Biochemist: The target is a DUF7673 domain-containing protein from Pseudomonas: MKATLDPDTQHALELLLTTAQYDTEQGRVAASFLLSWWNDIDPPRFALTDVWVLNQELAQACAQLFSWLAVHHVPPDLLGFRVPFEALASAWRDRV

The starting nanobody, numbered sequentially along its chain, is: EVQLVESGGGLVQPGGSLRLSCAASGRTSNTYTMGWFRQAPGKGRELVASILVGYDNTYYPDSVEGRFTISRDNAKRMVYLQMNSLRAEDTAVYYCAADTLDPDFYSTRYWGQGTQVTVSS

In silico complex, binder last:
């Protein structure tokens, strides 16, 4: 399926995916936010106040993506992002 | 700091093809997305293609889907836009863009100077 994202939401997703690759506090929060969308059987614990850890740009990216999710009930797989999300889930599952 | 230089623009008839090139230089290692935007006279810049570095996921708006293709040559630090089946409404200045991520996770977008594409009989 071709992605149904508008350019601003596409940008927000790209930024969060990139940030989530880093072993940092902001990377951990970005990863948990994204993986909560992916419907993991044992999902990472994401609390709404976790966004307080994020810088303003990342927090706005989360808000942008959440606003999109509230209207479009589409998983990352159907947007063509299965491979990046599988990699993300694997990377955070292996963290010590 | 990223520097971007576009080339390959020109005059082409409707239905024709052009391939735009974008050479990237400078500190490119923190670039996470490359893209092409266009700006027609009196309009704002609109995204026409992007590619996520590393995963190579691409994005196109409906107006160019199926006609435009973005690609990347990492070894040469080049990004390309193949434009097929060109229409008069594709006439615009085309800009290459790069999004970079700093250590505090703020993104910065860098732009090239643009290259003119004119589709006319």
């Amino acid at each position: 399926m071709k992605a149904t994202l508008d350019p601003d939401t596409q940008h927000a997703l790209e930024l969060l995916l990139t940030t989530a690759q880093y072993d940092t506090e902001q990377g951990r929060v970005a990863a948990s936010f994204l993986l909560s969308w992916w419907n993991d059987i044992d999902p990472p614990r994401f609390a709404l106040t976790d966004v307080w850890v994020l810088n303003q740009e990342l927090a706005q990216a989360c808000a942008q993506l959440f606003s999109w999710l509230a209207v479009h009930h589409v998983p990352p797989d159907l947007l063509g992002f299965r491979v990046p999300f599988e990699a993300l889930a694997s990377a955070w599952r292996d963290r010590v | 700091e990223v520097q971007l230089v576009e080339s390959g623009g020109g005059l082409v008839q409707p239905g024709g093809s052009l391939r735009l090139s974008c050479a990237a230089s400078g500190r490119t290692s923190n670039t996470y997305t490359m893209g092409w935007f266009r700006q027609a006279p009196g309009k704002g810049r609109e995204l026409v293609a992007s590619i996520l570095v590393g995963y190579d996921n691409t994005y196109y708006p409906d107006s160019v889907e199926g006609r435009f293709t973005i690609s990347r040559d990492n070894a040469k630090r080049m990004v390309y836009l193949q434009m097929n089946s060109l229409r008069a409404e594709d006439t615009a200045v085309y800009y290459c863009a790069a999004d970079t991520l700093d250590p505090d996770f703020y993104s910065t977008r860098y732009w090239g100077q643009g290259t003119q594409v004119t589709v006319s009989s």

Structural biologist: All structures and outcomes here are computed by a structural model, so they are plausible but untested by measurement.

Biochemist: What does Y32V+Y106F do to the nanobody?

Structural biologist: It is predicted to impair binding severely. Y32, in CDR1, lies against the target's helical E14, L15 and T18, and Y106, in CDR3, against target N55 and E57. The variant has no reliable placement. Valine may be too short to replace the ring, though either replacement could be responsible.

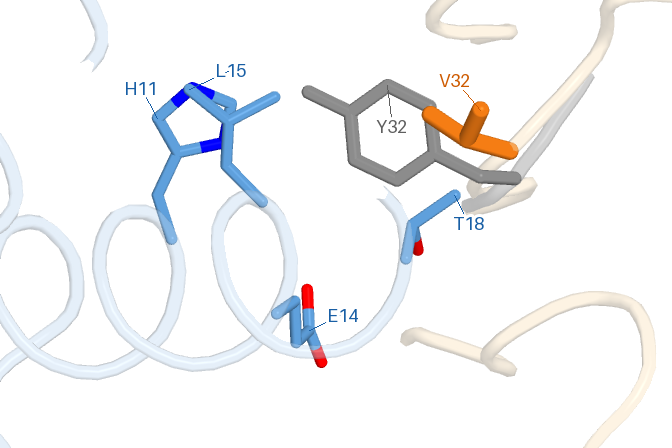
Y32V near target H11, E14, L15 and T18, with the old side chain gray, the new one orange and target residues blue. Here and below, any dashes link polar atoms that lie close in one sampled model; some don't hold up in repeat predictions, and the text doesn't count them.

Biochemist: And Y32V+L101V+F105Y?

Structural biologist: The predicted effect is strongly negative. In CDR3, L101 touches target T18, while F105 nestles among target T19, Y22, T24, Q26 and L58. The valines remove nonpolar bulk and tyrosine adds a hydroxyl, but without a dependable complex, the cause stays open.

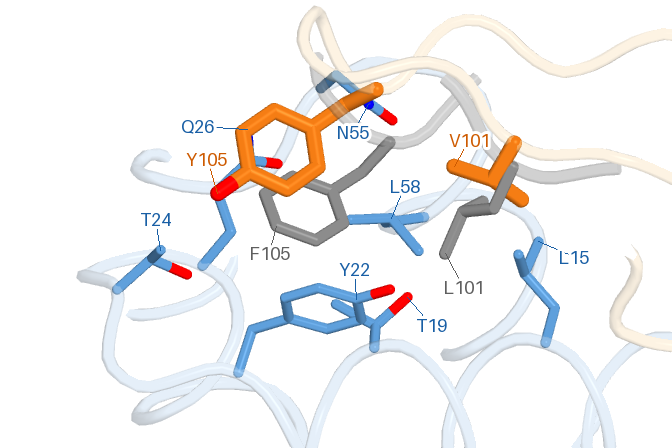
F105Y and L101V, overlaid on the earlier pose, near target T19, Y22, Q26 and L58.

Biochemist: What about T33I+Y55H+S107I?

Structural biologist: That variant is predicted to bind far more weakly, and its position is uncertain. T33 in CDR1 hydrogen-bonds to target E14, and S107 in CDR3 to target E57; isoleucine has no hydroxyl for either job. Histidine also puts a smaller, more polar ring where CDR2's Y55 meets target P84 and A87.

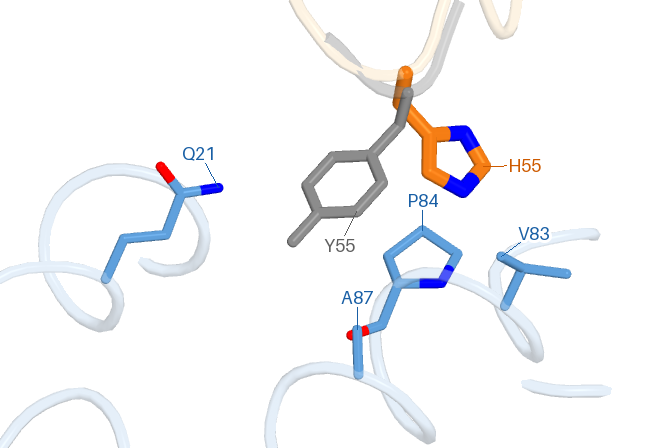
Y55H, overlaid on the earlier pose, near target V83, P84 and A87.

Biochemist: How does D99W+F105G fare in CDR3?

Structural biologist: It is predicted to improve binding and becomes the working design. D99 only grazes target H11, whereas tryptophan rests against it and forms a hydrogen bond. G105 gives up the phenylalanine's side-chain contacts but keeps the backbone bond to target N55. Binder Y32, Y55 and Y59 gain contact with target H11, V83 and D6, respectively, while Y59 loses its bond to target L5. Better coverage of H11 may explain the gain, but neither replacement is tested alone.

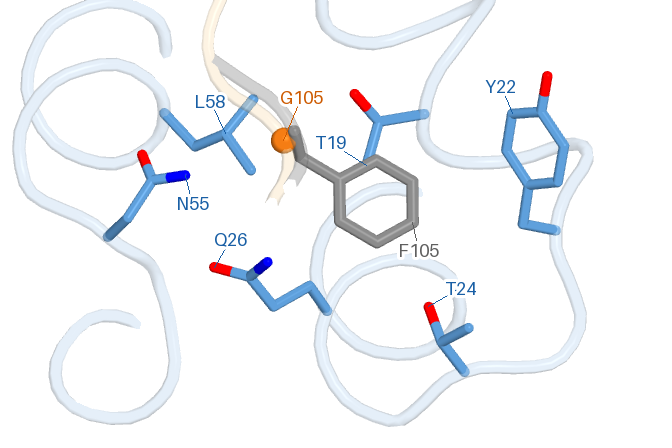
F105G near target T19, Y22, Q26, N55 and L58.

Biochemist: From there, what does L52Y+N57Y+L101H do?

Structural biologist: It is predicted to be highly deleterious, with no clear binding arrangement. In CDR2, L52 touches target E14, and N57 bonds to the backbone of target G80 beside F81. Tyrosines may crowd this area, while histidine brings polarity to L101's contact with target L15, T18 and T19.

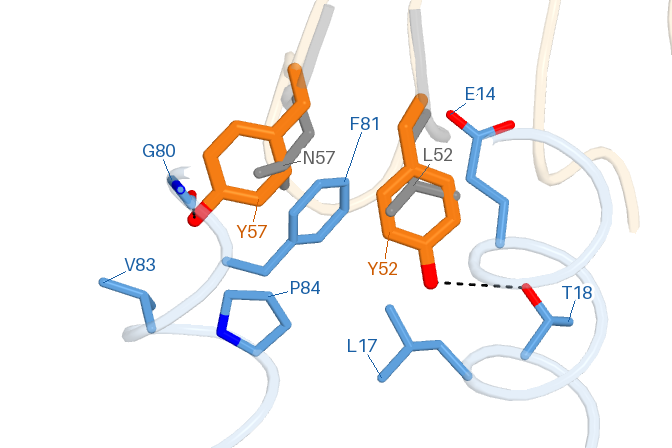
N57Y and L52Y near target E14, L17, G80 and F81.

Biochemist: And N57T alone?

Structural biologist: Predicted binding is much weaker. Threonine still touches target F81 but loses the hydrogen bond to G80. That suggests polarity is not enough: asparagine's longer reach probably lets its amide meet the target backbone.

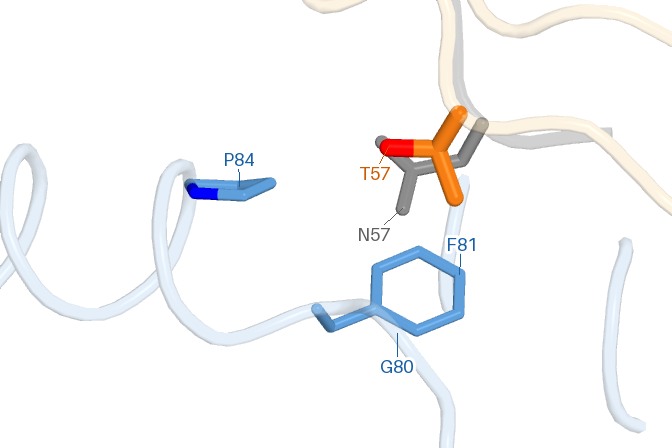
N57T near target G80, F81 and P84.

Biochemist: What happens with L52I+W99S+D104Q?

Structural biologist: The predicted effect is sharply negative, and no placement is convincing. Serine removes the large ring against target H11, and isoleucine shifts the branching beside target E14. D104, in CDR3, bonds to target Q26 and N55 through its backbone, so glutamine's effect is hard to infer.

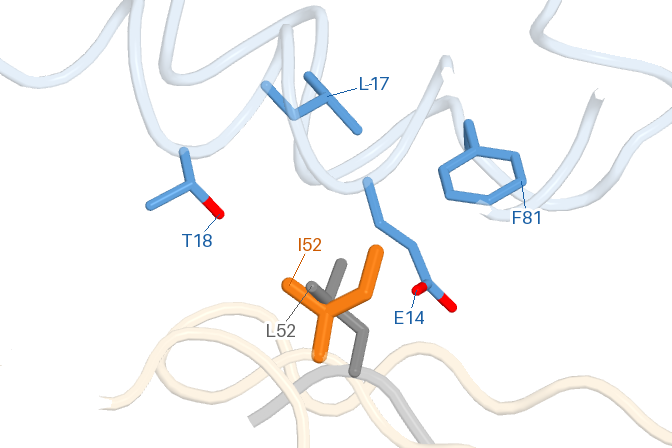
L52I near target E14, L17, T18 and F81.

Biochemist: And Y55L+N57T+S107P?

Structural biologist: This is predicted to impair binding greatly, leaving the complex ill-defined. N57T is already costly alone. Leucine also removes the ring against target V83 and P84, and proline lacks both the hydroxyl and the backbone NH that serine can offer target E57.

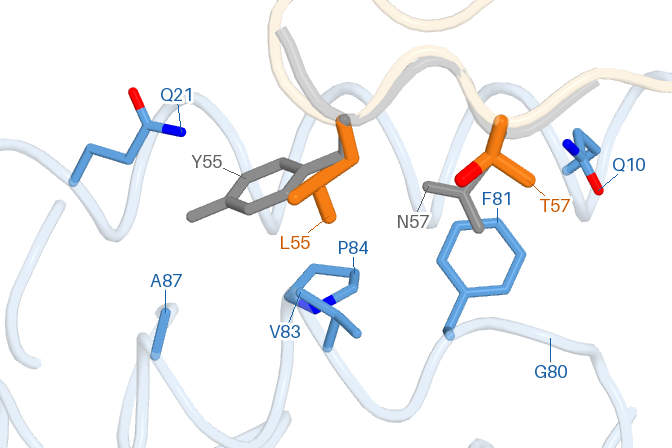
Y55L and N57T, overlaid on the earlier pose, near target G80, F81, V83 and P84.

Biochemist: What about S107A by itself?

Structural biologist: It is predicted to bind much more weakly. Serine holds target E57 through both backbone and side chain, and the alanine variant has no trustworthy placement. Since only the hydroxyl is removed, its bond to the carboxylate probably helps anchor CDR3.

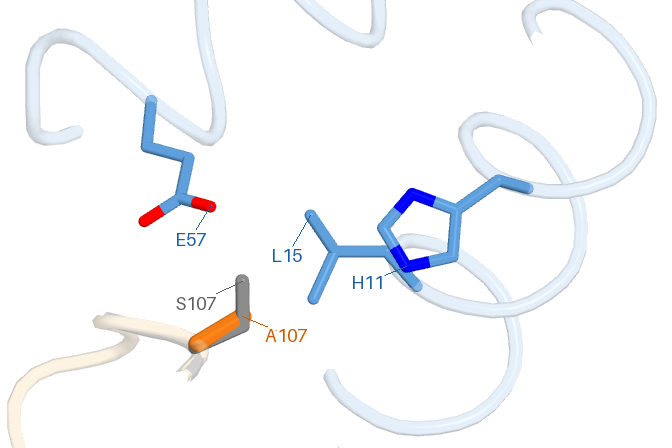
S107A near target H11, L15 and E57.

Biochemist: How about Y32D+L52F+Y106E?

Structural biologist: The combination is predicted to be strongly deleterious. Y32 now hydrogen-bonds to target H11 besides covering the helix. Replacing it and Y106 with acids puts negative charge near target E14 and E57, so repulsion is plausible. With the complex unresolved, phenylalanine's effect at 52 cannot be separated out.

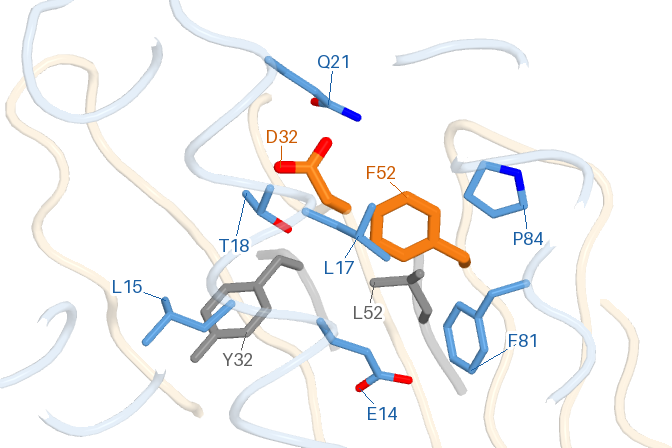
L52F and Y32D near target E14, L15, L17, T18 and F81.

Biochemist: And N57V+S107H?

Structural biologist: A large loss of binding is predicted, with no settled pose. Valine's side chain cannot bond to target G80, and histidine is probably too bulky to mimic serine at target E57. Both positions already look sensitive individually.

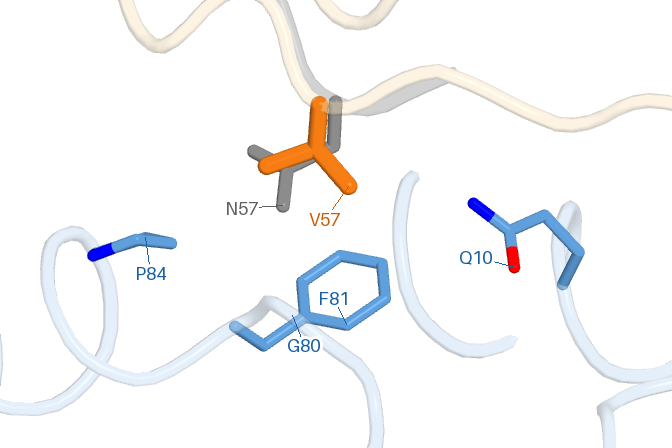
N57V near target G80, F81 and P84.

Biochemist: What does L52F do alone?

Structural biologist: It is predicted to bind more tightly and is carried forward. Leucine touches only target E14, while phenylalanine also reaches L17 and F81, apparently filling a hydrophobic patch. Binder T58 gains a backbone bond to target Q10, although T33 and Y59 lose their close packing with target E14 and Q10, respectively. The earlier loss with L52F therefore probably comes from the accompanying acids.

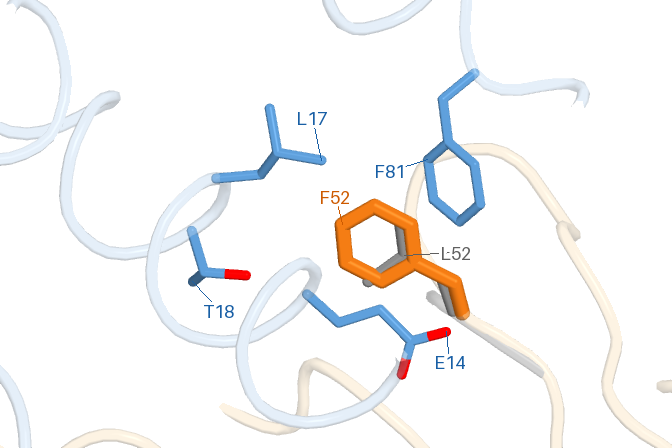
L52F near target E14, L17, T18 and F81.

Biochemist: With that in place, what about Y32L+D104Q?

Structural biologist: The predicted effect is heavily negative, and the binder cannot be placed reliably. Leucine lacks tyrosine's flat ring and its bond to target H11. Glutamine might disturb the loop shape behind D104's backbone bonds. Either could account for it.

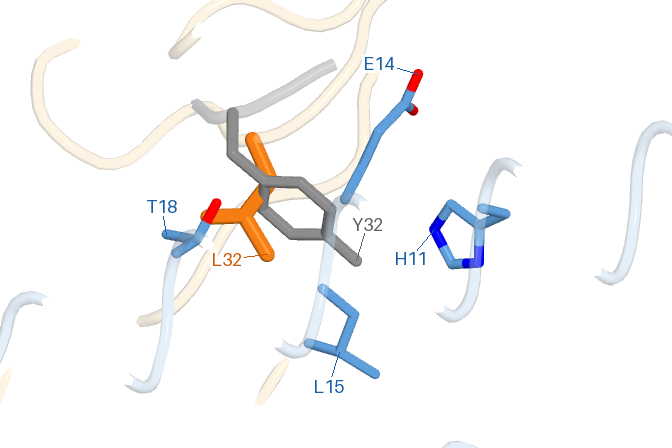
Y32L, overlaid on the earlier pose, near target H11, E14, L15 and T18.

Biochemist: And F52Y+Y55F?

Structural biologist: It is predicted to bind far more weakly. Y52 keeps target E14 and L17 and gains hydrogen bonds to T18, but loses F81. F55 keeps target V83 and P84 and adds A87. These contacts do not readily explain so large a drop, though losing F81 may contribute.

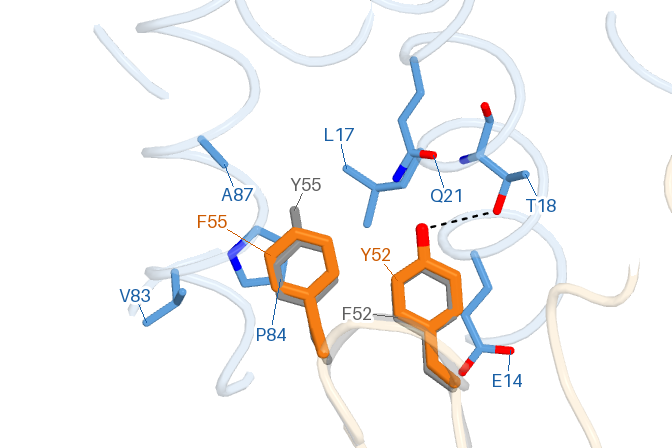
F52Y and Y55F near target L17, T18, V83, P84 and A87.

Biochemist: What about Y55F+N57G?

Structural biologist: This is predicted to impair binding badly, with no credible pose. Glycine removes the amide that bonds to target G80, consistent with the N57T result. Y55F appears in both this step and the previous one, so the missing hydroxyl may matter too.

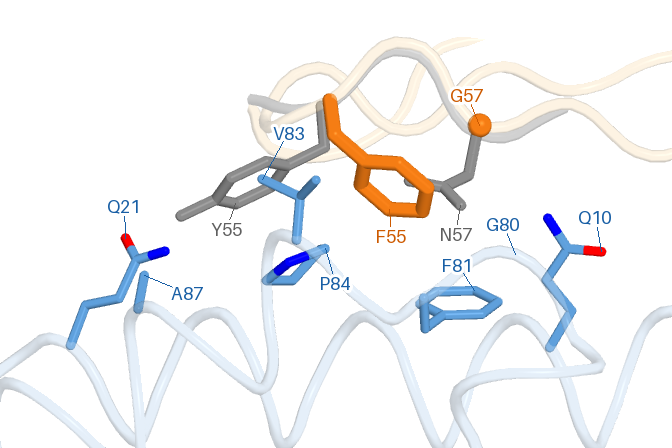
Y55F and N57G near target G80, F81, V83 and P84.

Biochemist: And Y32F+G54D+D56G?

Structural biologist: That is predicted to be beneficial and becomes the working design. F32 still covers target H11, E14, L15 and T18, although neither it nor W99 now hydrogen-bonds to H11. In CDR2, G54 has no lasting contact, whereas D54 bonds to target Q21; binder position 56 has none before or after. Y106 gains a bond to the backbone of target Q56. The new bonds may help, but no single replacement can take the credit.

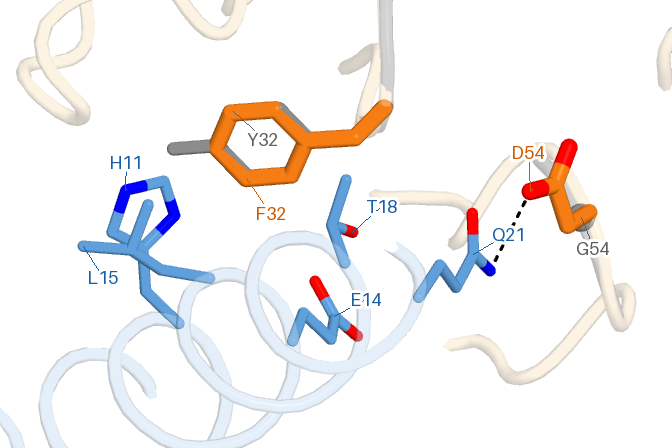
Y32F and G54D near target H11, E14, L15, T18 and Q21.

Biochemist: Which design comes out best overall?

Structural biologist: The one carrying Y32F+L52F+G54D+D56G+D99W+F105G, which has a confidently modelled interface and is predicted to bind far more tightly than the start: EVQLVESGGGLVQPGGSLRLSCAASGRTSNTFTMGWFRQAPGKGRELVASIFVDYGNTYYPDSVEGRFTISRDNAKRMVYLQMNSLRAEDTAVYYCAAWTLDPDGYSTRYWGQGTQVTVSS

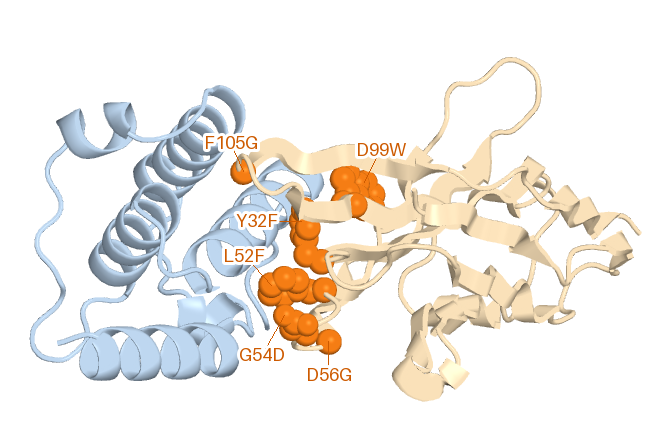
The final complex, with the target pale blue, the binder pale orange and side chains that differ from the start as orange spheres.

Biochemist: So what does this target want from a binder?

Structural biologist: The predictions favor aromatic rings along its helix from H11 to T18, supplied by binder F32, W99 and F52, the last also reaching target F81. Binder L101 adds nonpolar contact with target T18 and Y22, and Y55 covers target V83 and P84.

Around these, they favor precisely placed polar groups: binder N57 for target G80, S107 for E57, T33 for E14 and possibly D54 for Q21. The backbone of binder 104 and 105 holds target N55, with Y106 alongside, and no side chain appears necessary at 105.

The clearest things to avoid are losing the amide at binder 57 or the hydroxyl at 107. Non-aromatic residues at 32, tyrosine at 52, replacements of Y55 and acids facing the target's glutamates also look unfavorable, though that evidence comes only from combined replacements.